The target is a YggU family protein from a Candidatus Woesearchaeota archaeon, and the sequence used may represent a single domain.

Target sequence: MIKIQVKPNAKRSEILEESCDFLKIALAAPAHEGKANSELIRFLKKERGWRIDIVKGKTSKTKLVDIKHD

The site brings together the end of a helix, the loop after it, neighboring strands and the C-terminal tail. The binder is an antibody Fv with a heavy chain (HC) and a light chain (LC).

Starting design: VH: EVQLQESGPSLVKPSQTLSLTCSVTGDSSSGSYWNWIRKFPGNKLEYMGYIPTIEYIIYNPSLESRISITRDTSKNQYYLQLNSVTTEDTATYFCARSYRGVFLDYWGQGTTLTVSS VL: QAVVTQESALTTSPGETVTLTCRSSTGAVTTSNYANWVQEKPDHLFTGLIGGTSNRFPGVPARFSGSLIGDKAALTITGAQTEDEAIYFCALQYNKVFVFGGGTKLTVL

Computed backbone of the complex, before any changes:
């Protein structure tokens, strides 16, 4: 599992920081939790080919995320 | 302990297709990516590409017209196919794991391929 | 096409601190290049040391550290040991594809 800190309302979606167990990601989406979560899923699939599950923190800027295997 | 082992022919003739297999054991991490890298005579390394899923494959643009990377998840095997080889494709071929595509941590022992008439 | 440049060879002594550098032809190396450092020992024994600029992989000795120094990525070995004699490659990522440097042969005498 990976900890992801999101920064919504960004001009473009991009990875700002990345370590072995942590990501900080700017999201080009409103802070409204449904829209930010949808953009996070879309961005990581496009950027990295990940399919993710938000295990904890669906309503928080700090999320615990799992990368699903095929 | 993650272990990777490359297998395939040691000799291929020019214009033929190279086919290599990477067999993986001991991986329990989500987010593992399987990369192919080759080392030429003279110690130059070239990144060839990787596959996290069937729908997401990244190739080095210099190889894009000749390369195919595929997988069989039931066997935990990853395959490299390189078409229309020349003597310039003579190299030692490695598979390597990258965690999340950016952390190249585990490498196989490599398999040496010679392209010769 | 990006070119990644490393020192061809460096010599150090046991107990000394040595720094290997990794330069990009496209400009300053940033964290977005996800610099990786890989050690090669005889018989094609490749071991990942550091990825994402500074993240030391599990089991890698603490004397190995990664950073950005000026416009370059850097691998620092603090207190070099004789077993650190090896070839060290850096890899920088551009558009999701890694480009390797030519490798630095480190001699420890």
């Amino acid at each position: 599992m990976i900890k992801i800190q999101v920064k919504p309302n960004a001009k473009r979606s991009e990875i700002l920081e990345e370590s072995c167990d942590f990501l900080k990601i700017a999201l080009a989406a409103p802070a409204h939790e449904g829209k930010a979560n949808s953009e996070l899923i879309r961005f990581l699939k496009k950027e990295r080919g990940w399919r993710i599950d938000i295990v904890k923190g669906k309503t928080s800027k700090t999320k615990l995320v799992d990368i699903k295997h095929d | 302990e993650v272990q990777l082992q490359e297998s395939g022919p040691s000799l291929v003739k020019p214009s033929q297709t190279l086919s290599l297999t990477c067999s993986v054991t001991g991986d329990s991490s989500s987010g593992s990516y399987w990369n192919w890298i080759r080392k030429f005579p003279g110690n130059k390394l070239e990144y060839m590409g990787y596959i996290p899923t069937i729908e997401y494959i990244i190739y080095n643009p210099s190889l894009e017209s000749r390369i195919s990377i595929t997988r069989d998840t039931s066997k935990n095997q990853y395959y490299l196919q390189l078409n229309s080889v020349t003597t310039e494709d003579t190299a030692t071929y490695f598979c390597a794991r990258s965690y999340r595509g950016v952390f190249l941590d585990y490498w196989g022992q490599g398999t040496t391929l010679t392209v010769s008439s | 096409q990006a070119v990644v440049t490393q020192e061809s060879a460096l010599t150090t002594s046991p107990g000394e601190t040595v720094t290997l550098t990794c330069r990009s032809s496209t400009g300053a190396v940033t964290t977005s290049n996800y610099a990786n450092w890989v050690q090669e020992k005889p018989d094609h024994l490749f071991t990942g040391l550091i990825g994402g600029t500074s993240n030391r992989f599990p089991g890698v000795p603490a004397r190995f550290s990664g950073s950005l120094i000026g416009d370059k990525a850097a691998l620092t070995i603090t207190g070099a040991q004789t077993e650190d004699e090896a070839i060290y490659f850096c890899a920088l990522q551009y558009n999701k594809v890694f480009v390797f440097g030519g490798g630095t042969k480190l001699t420890v005498l």

Numbering is sequential along each chain. Binder residues are marked HC or LC, and unmarked residues belong to the target. Initially, the HC loops span Glu18 to Cys20, Glu47 to Trp50 and Ile67 to Asp70, while the LC shares the first two stretches. All structures and effects on binding come from computation, not measurement. Each variant is built on the running best and compared with it.

HC T53E changes a CDR-H2 threonine that rests against Asp70. Predicted binding is greatly diminished, and the starting design remains the running best. The variant has no reliable pose, so its contacts are unknown, but a carboxylate placed beside the acidic Asp70 would plausibly be repelled.

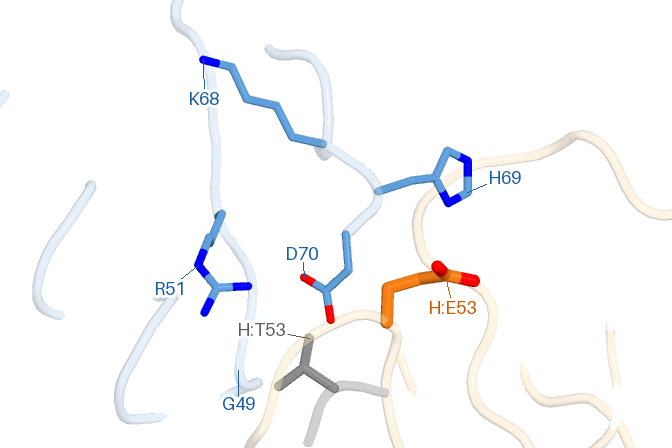
HC T53E laid onto the earlier design's pose near Arg51, His69 and Asp70, with the old side chain gray, the new one orange and target residues blue. Only one of the repeated predictions is pictured each time, with dashes for its possible hydrogen bonds; the discussion ignores those that don't recur across predictions.

HC P52Y replaces a CDR-H2 proline that only grazes Arg48 and Asp70. The predicted outcome is a gain of affinity, and the change is carried forward. HC Tyr52 packs against Gly49 and Trp50, and HC Tyr56 gains a hydrogen bond to the Lys46 backbone. Covering the flat surface at the glycine with a ring probably outweighs the packing lost elsewhere: HC Tyr33 on Trp50, HC Thr53 on Asp70 and HC Arg100 on Ile67.

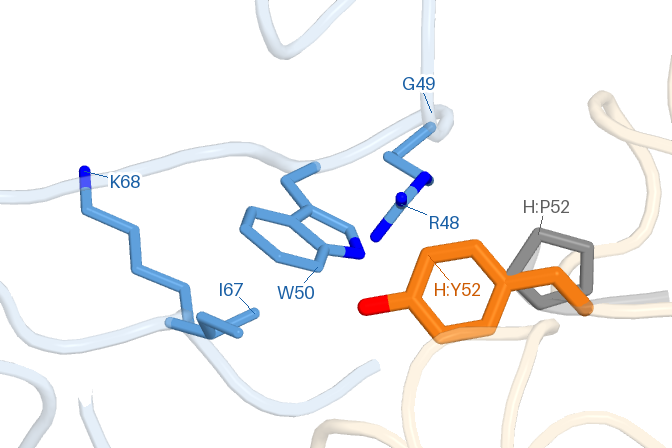
HC P52Y beside Arg48, Gly49 and Trp50.

HC Y52W enlarges the ring now lying on Gly49 and Trp50. It ranks as a much weaker predicted binder and is dropped. The indole keeps both contacts and reaches Ile67 and His69, but HC Ser30 loses its hydrogen bond and packing with Ile67. The extra bulk appears to disturb a neighbor's interactions.

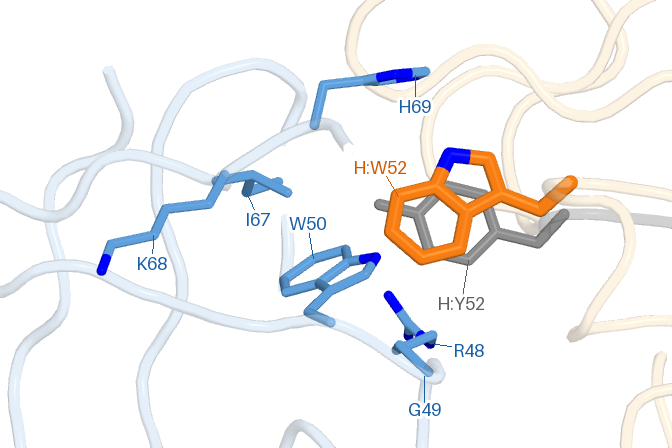
HC Y52W among Gly49, Trp50, Ile67 and His69.

HC S30L alters the CDR-H1 serine that hydrogen-bonds to the Ile67 backbone and packs against Ile67 and His69. The prediction points to a loss of affinity, so serine stays. Leucine touches only His69. It has no hydroxyl to offer the backbone and may be too large to sit close to the strand.

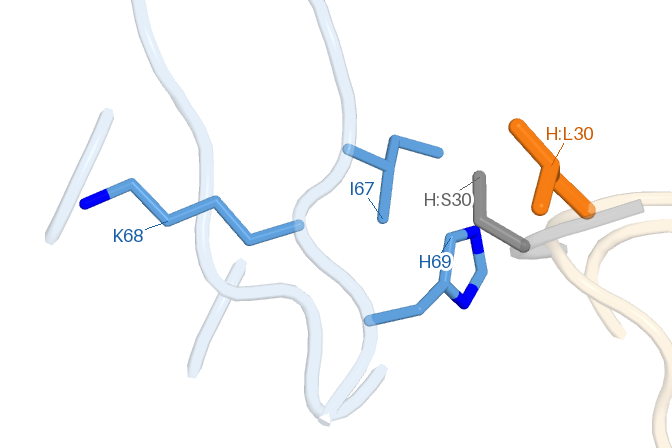
HC S30L beside Ile67, Lys68 and His69.

HC S30T is paired with LC N55H. The serine engages Ile67 and His69, while the CDR-L2 asparagine contacts Ser19 and Cys20 and hydrogen-bonds to the Cys20 backbone. The pair gives a worse predicted binder and is not kept. HC Thr30 retains only His69, despite its hydroxyl, and LC His55 only its packing on Cys20. Both backbone hydrogen bonds disappear, and either change could be responsible for the decline.

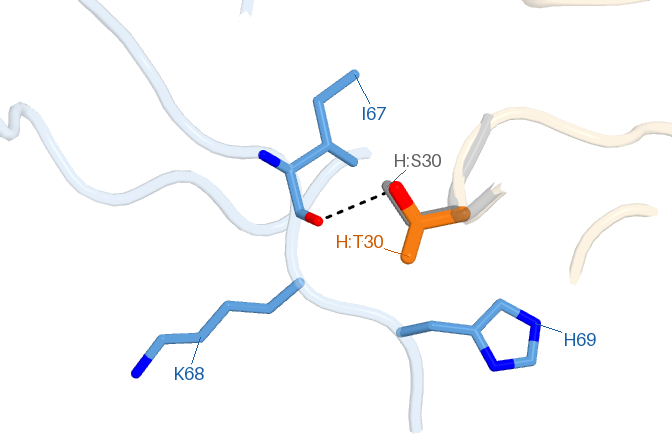
HC S30T beside Ile67, Lys68 and His69.

HC Y52M puts a flexible side chain in place of the ring on Gly49 and Trp50. According to the model, it likely diminishes binding substantially, and tyrosine stays. Methionine reaches Trp50 but not Gly49, and the bond from HC Tyr56 to Lys46 is lost. Together with the tryptophan result, this suggests a need for a flat ring of moderate size.

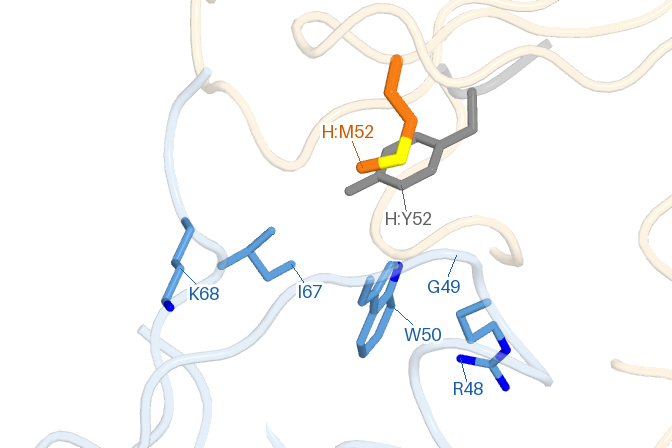
HC Y52M beside Gly49 and Trp50.

HC R100L and LC Q93Y are examined together. The CDR-H3 arginine packs against Ile2, Glu18, Cys20 and Trp50, forms a salt bridge with Glu18 and hydrogen-bonds to the backbone of Ser19 and Cys20. The CDR-L3 glutamine has no persistent contact. Predicted binding is enhanced, and both changes enter the running best.

HC Leu100 keeps the packing on Ile2, Cys20 and Trp50 and the position's main-chain hydrogen bond to Arg48, while LC Tyr93 makes no lasting contact. HC Ser28 gains a main-chain bond to His69, HC Tyr99 meets Cys20 and HC Thr53 returns to Asp70. LC Asn55 releases Cys20, and LC Lys96 loses its bond to the Glu47 backbone. Leucine may suit this nonpolar patch, although the pair alone cannot assign the credit.

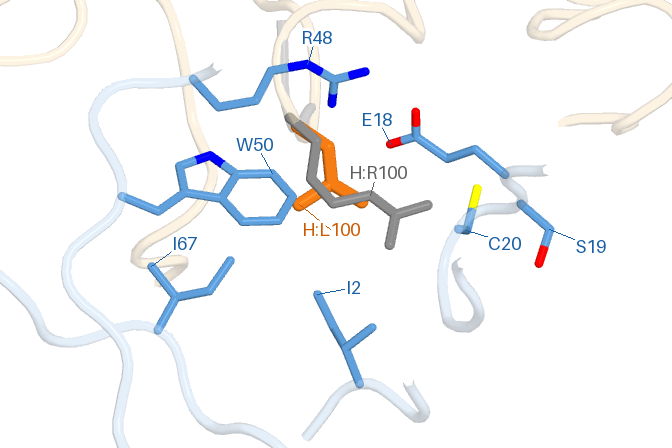
HC R100L among Ile2, Glu18, Cys20 and Trp50.

HC Y33R changes the CDR-H1 tyrosine that hydrogen-bonds to Trp50 and the Arg48 backbone. The predicted outcome is a large loss of affinity, and the change is discarded. The model cannot place this variant with confidence. A long, positively charged side chain probably cannot reproduce the tyrosine's geometry and may be repelled by Arg48.

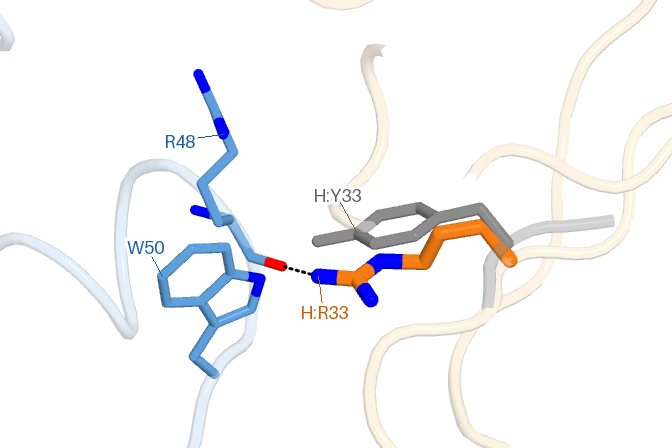
HC Y33R near Arg48 and Trp50.

LC V97L lengthens a CDR-L3 residue that makes no persistent contact with the target. It ranks as a stronger predicted binder and becomes the running best. Leucine also stays clear of the target, and HC Tyr56 loses its bond to the Lys46 backbone. The contacts do not explain the gain.

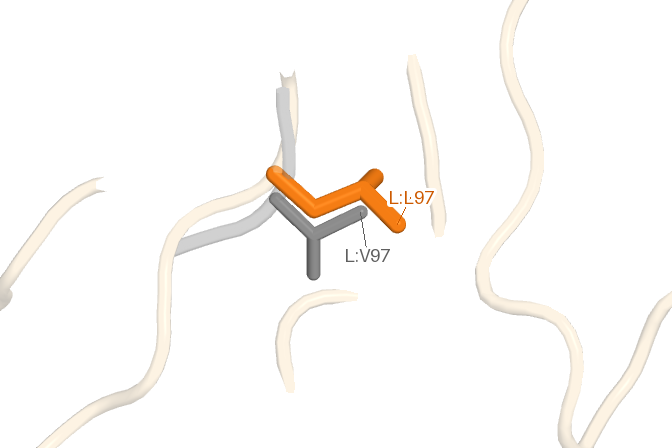
LC V97L, with no target residue close enough to be drawn.

HC F103Y adds a hydroxyl to the CDR-H3 ring lying across Glu18, Ser19 and Cys20. The prediction points to a large loss of affinity, so phenylalanine stays. Tyrosine contacts only Cys20, and HC Tyr99 loses its own contact there. The hydroxyl may be hard to accommodate, shifting the ring off the strand.

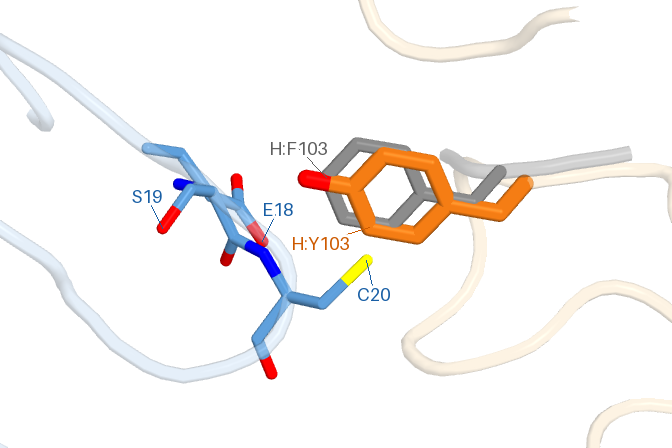
HC F103Y beside Glu18, Ser19 and Cys20.

HC Y56Q replaces the CDR-H2 tyrosine that covers Glu47, Arg48 and Gly49 and hydrogen-bonds to the Glu47 backbone. It gives a far worse predicted binder and is dropped. Glutamine touches only Gly49. Although polar, it seems to lack the reach and broad face needed to cap the helix end.

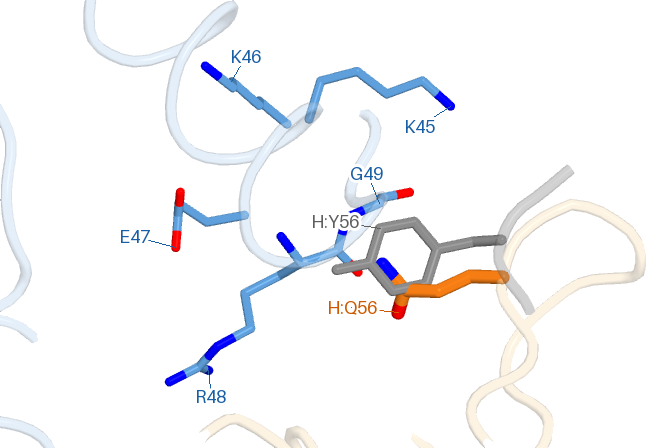
HC Y56Q near Glu47, Arg48 and Gly49.

HC L100R restores arginine where leucine packs against Ile2, Cys20 and Trp50. According to the model, it likely diminishes binding sharply, and leucine stays. The Glu18 salt bridge and the bonds to the Ser19 and Cys20 backbone return, and LC Asn55 regains Cys20 as HC Tyr99 loses it. This reversal isolates position 100 and supports leucine's part in the earlier gain. Burying a charge against this patch may cost more than the polar contacts repay.

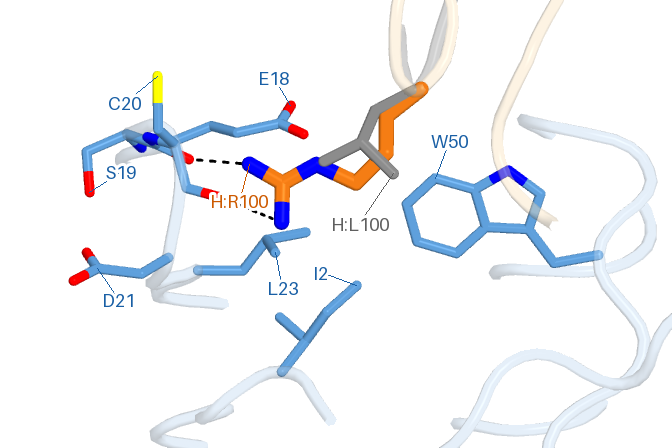
HC L100R among Ile2, Glu18, Ser19, Cys20 and Trp50.

HC F103L removes the aromatic ring that spans Glu18, Ser19 and Cys20. Predicted binding is greatly diminished, and the running best is unchanged. Leucine reaches only Cys20. Since tyrosine also loses coverage, the position appears to depend on the exact shape of phenylalanine, beyond hydrophobicity or aromaticity alone.

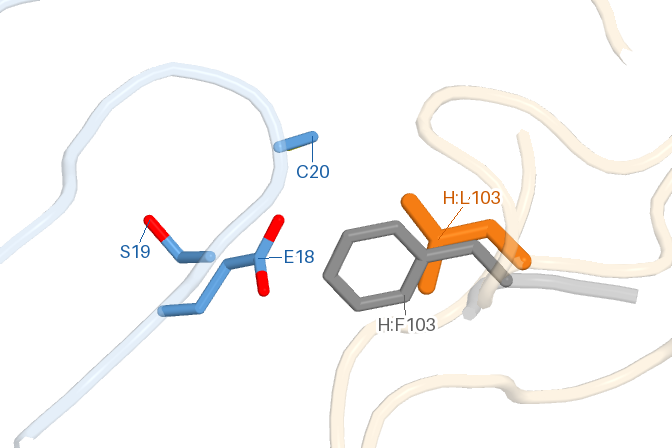
HC F103L beside Glu18, Ser19 and Cys20.

HC Y56Q is combined with LC S32N. The tyrosine covers Glu47 to Gly49, whereas the CDR-L1 serine has no persistent contact. The predicted outcome is a large loss of affinity, and neither change is kept. HC Gln56 merely brushes Arg48 and Gly49, and LC Asn32 only grazes Ile15. HC Y56Q is costly by itself and could account for the result, leaving the effect of LC S32N unresolved.

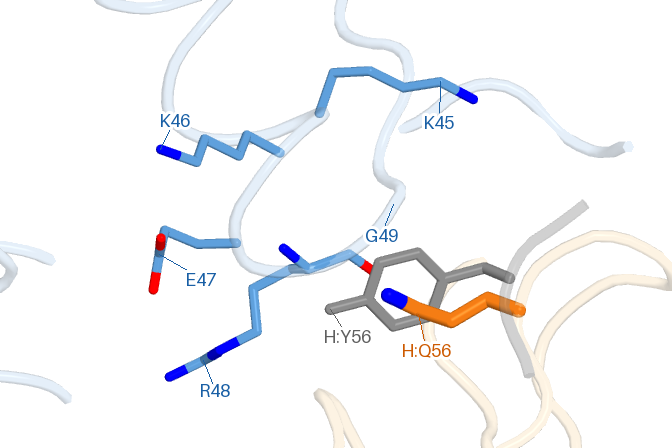
HC Y56Q near Lys46, Glu47, Arg48 and Gly49.

HC Y99L and HC V102M alter CDR-H3, where the tyrosine packs against Cys20 and the valine lightly touches Glu18 and Arg48. The pair ranks as a much weaker predicted binder and is discarded. HC Leu99 still meets Cys20, HC Met102 packs against Arg48, and HC Ser30 gains a main-chain bond to His69. These contacts do not account for the loss, and the two changes cannot be separated.

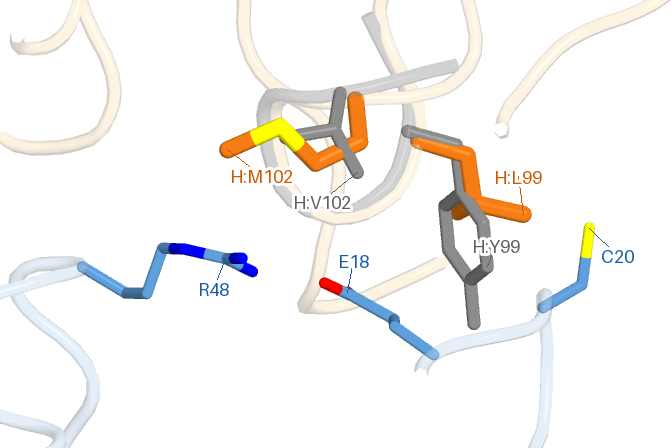
HC V102M and HC Y99L near Glu18, Cys20 and Arg48.

HC Y33Q substitutes an amide for the phenol that hydrogen-bonds to Trp50 and the Arg48 backbone. The prediction points to a large loss of affinity, so tyrosine stays. Glutamine scarcely reaches either residue. With arginine also faring poorly, the likely requirement is a hydroxyl held in place by a rigid ring.

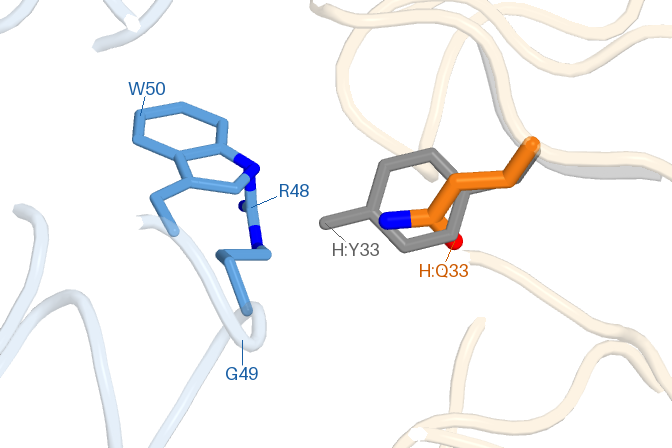
HC Y33Q near Arg48, Gly49 and Trp50.

HC L100D introduces an acid where leucine lies against Ile2, Cys20 and Trp50. It gives a far worse predicted binder and is dropped. No dependable pose emerges. A carboxylate here would presumably face both a nonpolar surface and the like charge of Glu18, and the predictions now disfavor either charge at this position.

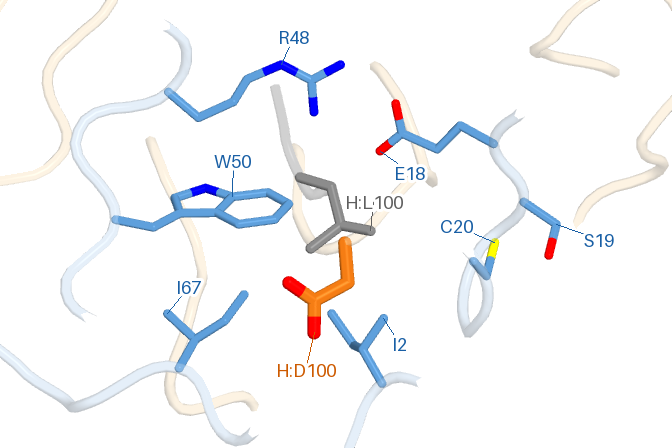
HC L100D laid onto the earlier design's pose near Ile2, Glu18, Cys20 and Trp50.

HC F103Y is paired with LC Y93E. The phenylalanine spans Glu18 to Cys20, and the LC tyrosine just touches Arg48. According to the model, the pair likely diminishes binding substantially, and neither change is kept. HC Tyr103 contacts Ser19 and Cys20 but misses Glu18, HC Tyr99 leaves Cys20, and LC Glu93 forms no lasting salt bridge with Arg48. HC F103Y alone gives a large loss, so the role of LC Y93E is uncertain.

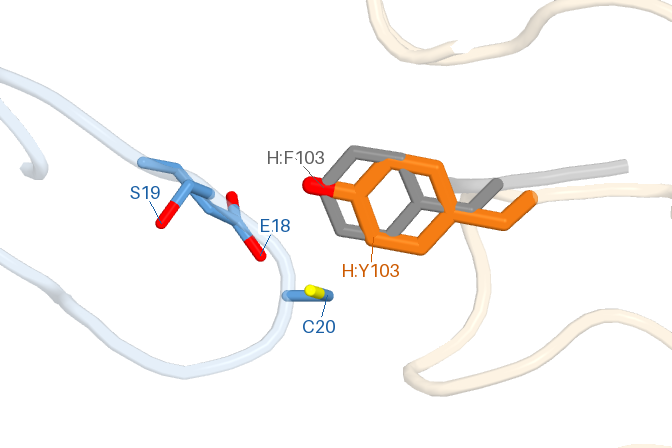
HC F103Y beside Glu18, Ser19 and Cys20.

The best design overall carries HC P52Y, HC R100L, LC Q93Y and LC V97L. Its predicted binding is far better than that of the starting design, and its interface is modelled with confidence.

Final design: VH: EVQLQESGPSLVKPSQTLSLTCSVTGDSSSGSYWNWIRKFPGNKLEYMGYIYTIEYIIYNPSLESRISITRDTSKNQYYLQLNSVTTEDTATYFCARSYLGVFLDYWGQGTTLTVSS VL: QAVVTQESALTTSPGETVTLTCRSSTGAVTTSNYANWVQEKPDHLFTGLIGGTSNRFPGVPARFSGSLIGDKAALTITGAQTEDEAIYFCALYYNKLFVFGGGTKLTVL

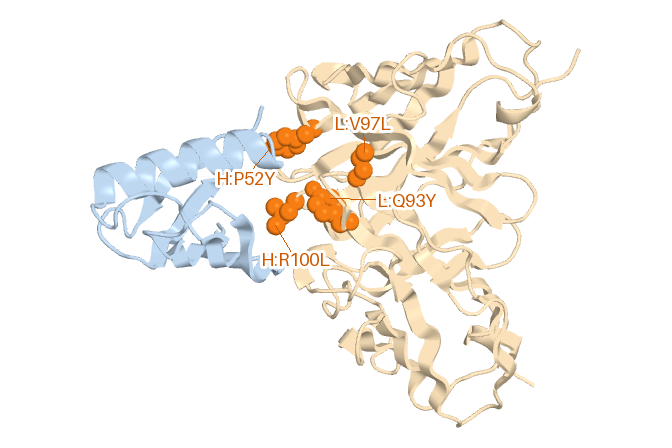
The final complex, with the target pale blue, the binder pale orange and the side chains that differ from the start shown as orange spheres.

For this target, the predictions favor a nonpolar center surrounded by closely fitted aromatic rings. The patch of Ile2, Cys20 and Trp50 prefers leucine at HC 100, even over an arginine that forms a salt bridge. The stretch from Glu47 to Trp50 is best served by tyrosines: HC Tyr52 covers Gly49 and Trp50, HC Tyr56 caps the helix end, and HC Tyr33 hydrogen-bonds to Arg48 and Trp50. Glu18 to Cys20 prefers phenylalanine at HC 103, and the Ile67 backbone a small serine at HC 30. LC Tyr34 and LC Lys96 add hydrogen bonds but are not varied. Leucine is favored at LC 97 for reasons the contacts do not reveal, and the separate contribution of LC Tyr93 is unknown.

The predictions argue against a charge at HC 100, an acid at HC 53 beside Asp70, flexible replacements for the interface rings, and extra bulk at HC 30, HC 52 or HC 103. Additional contacts alone are a poor guide to predicted affinity at this site.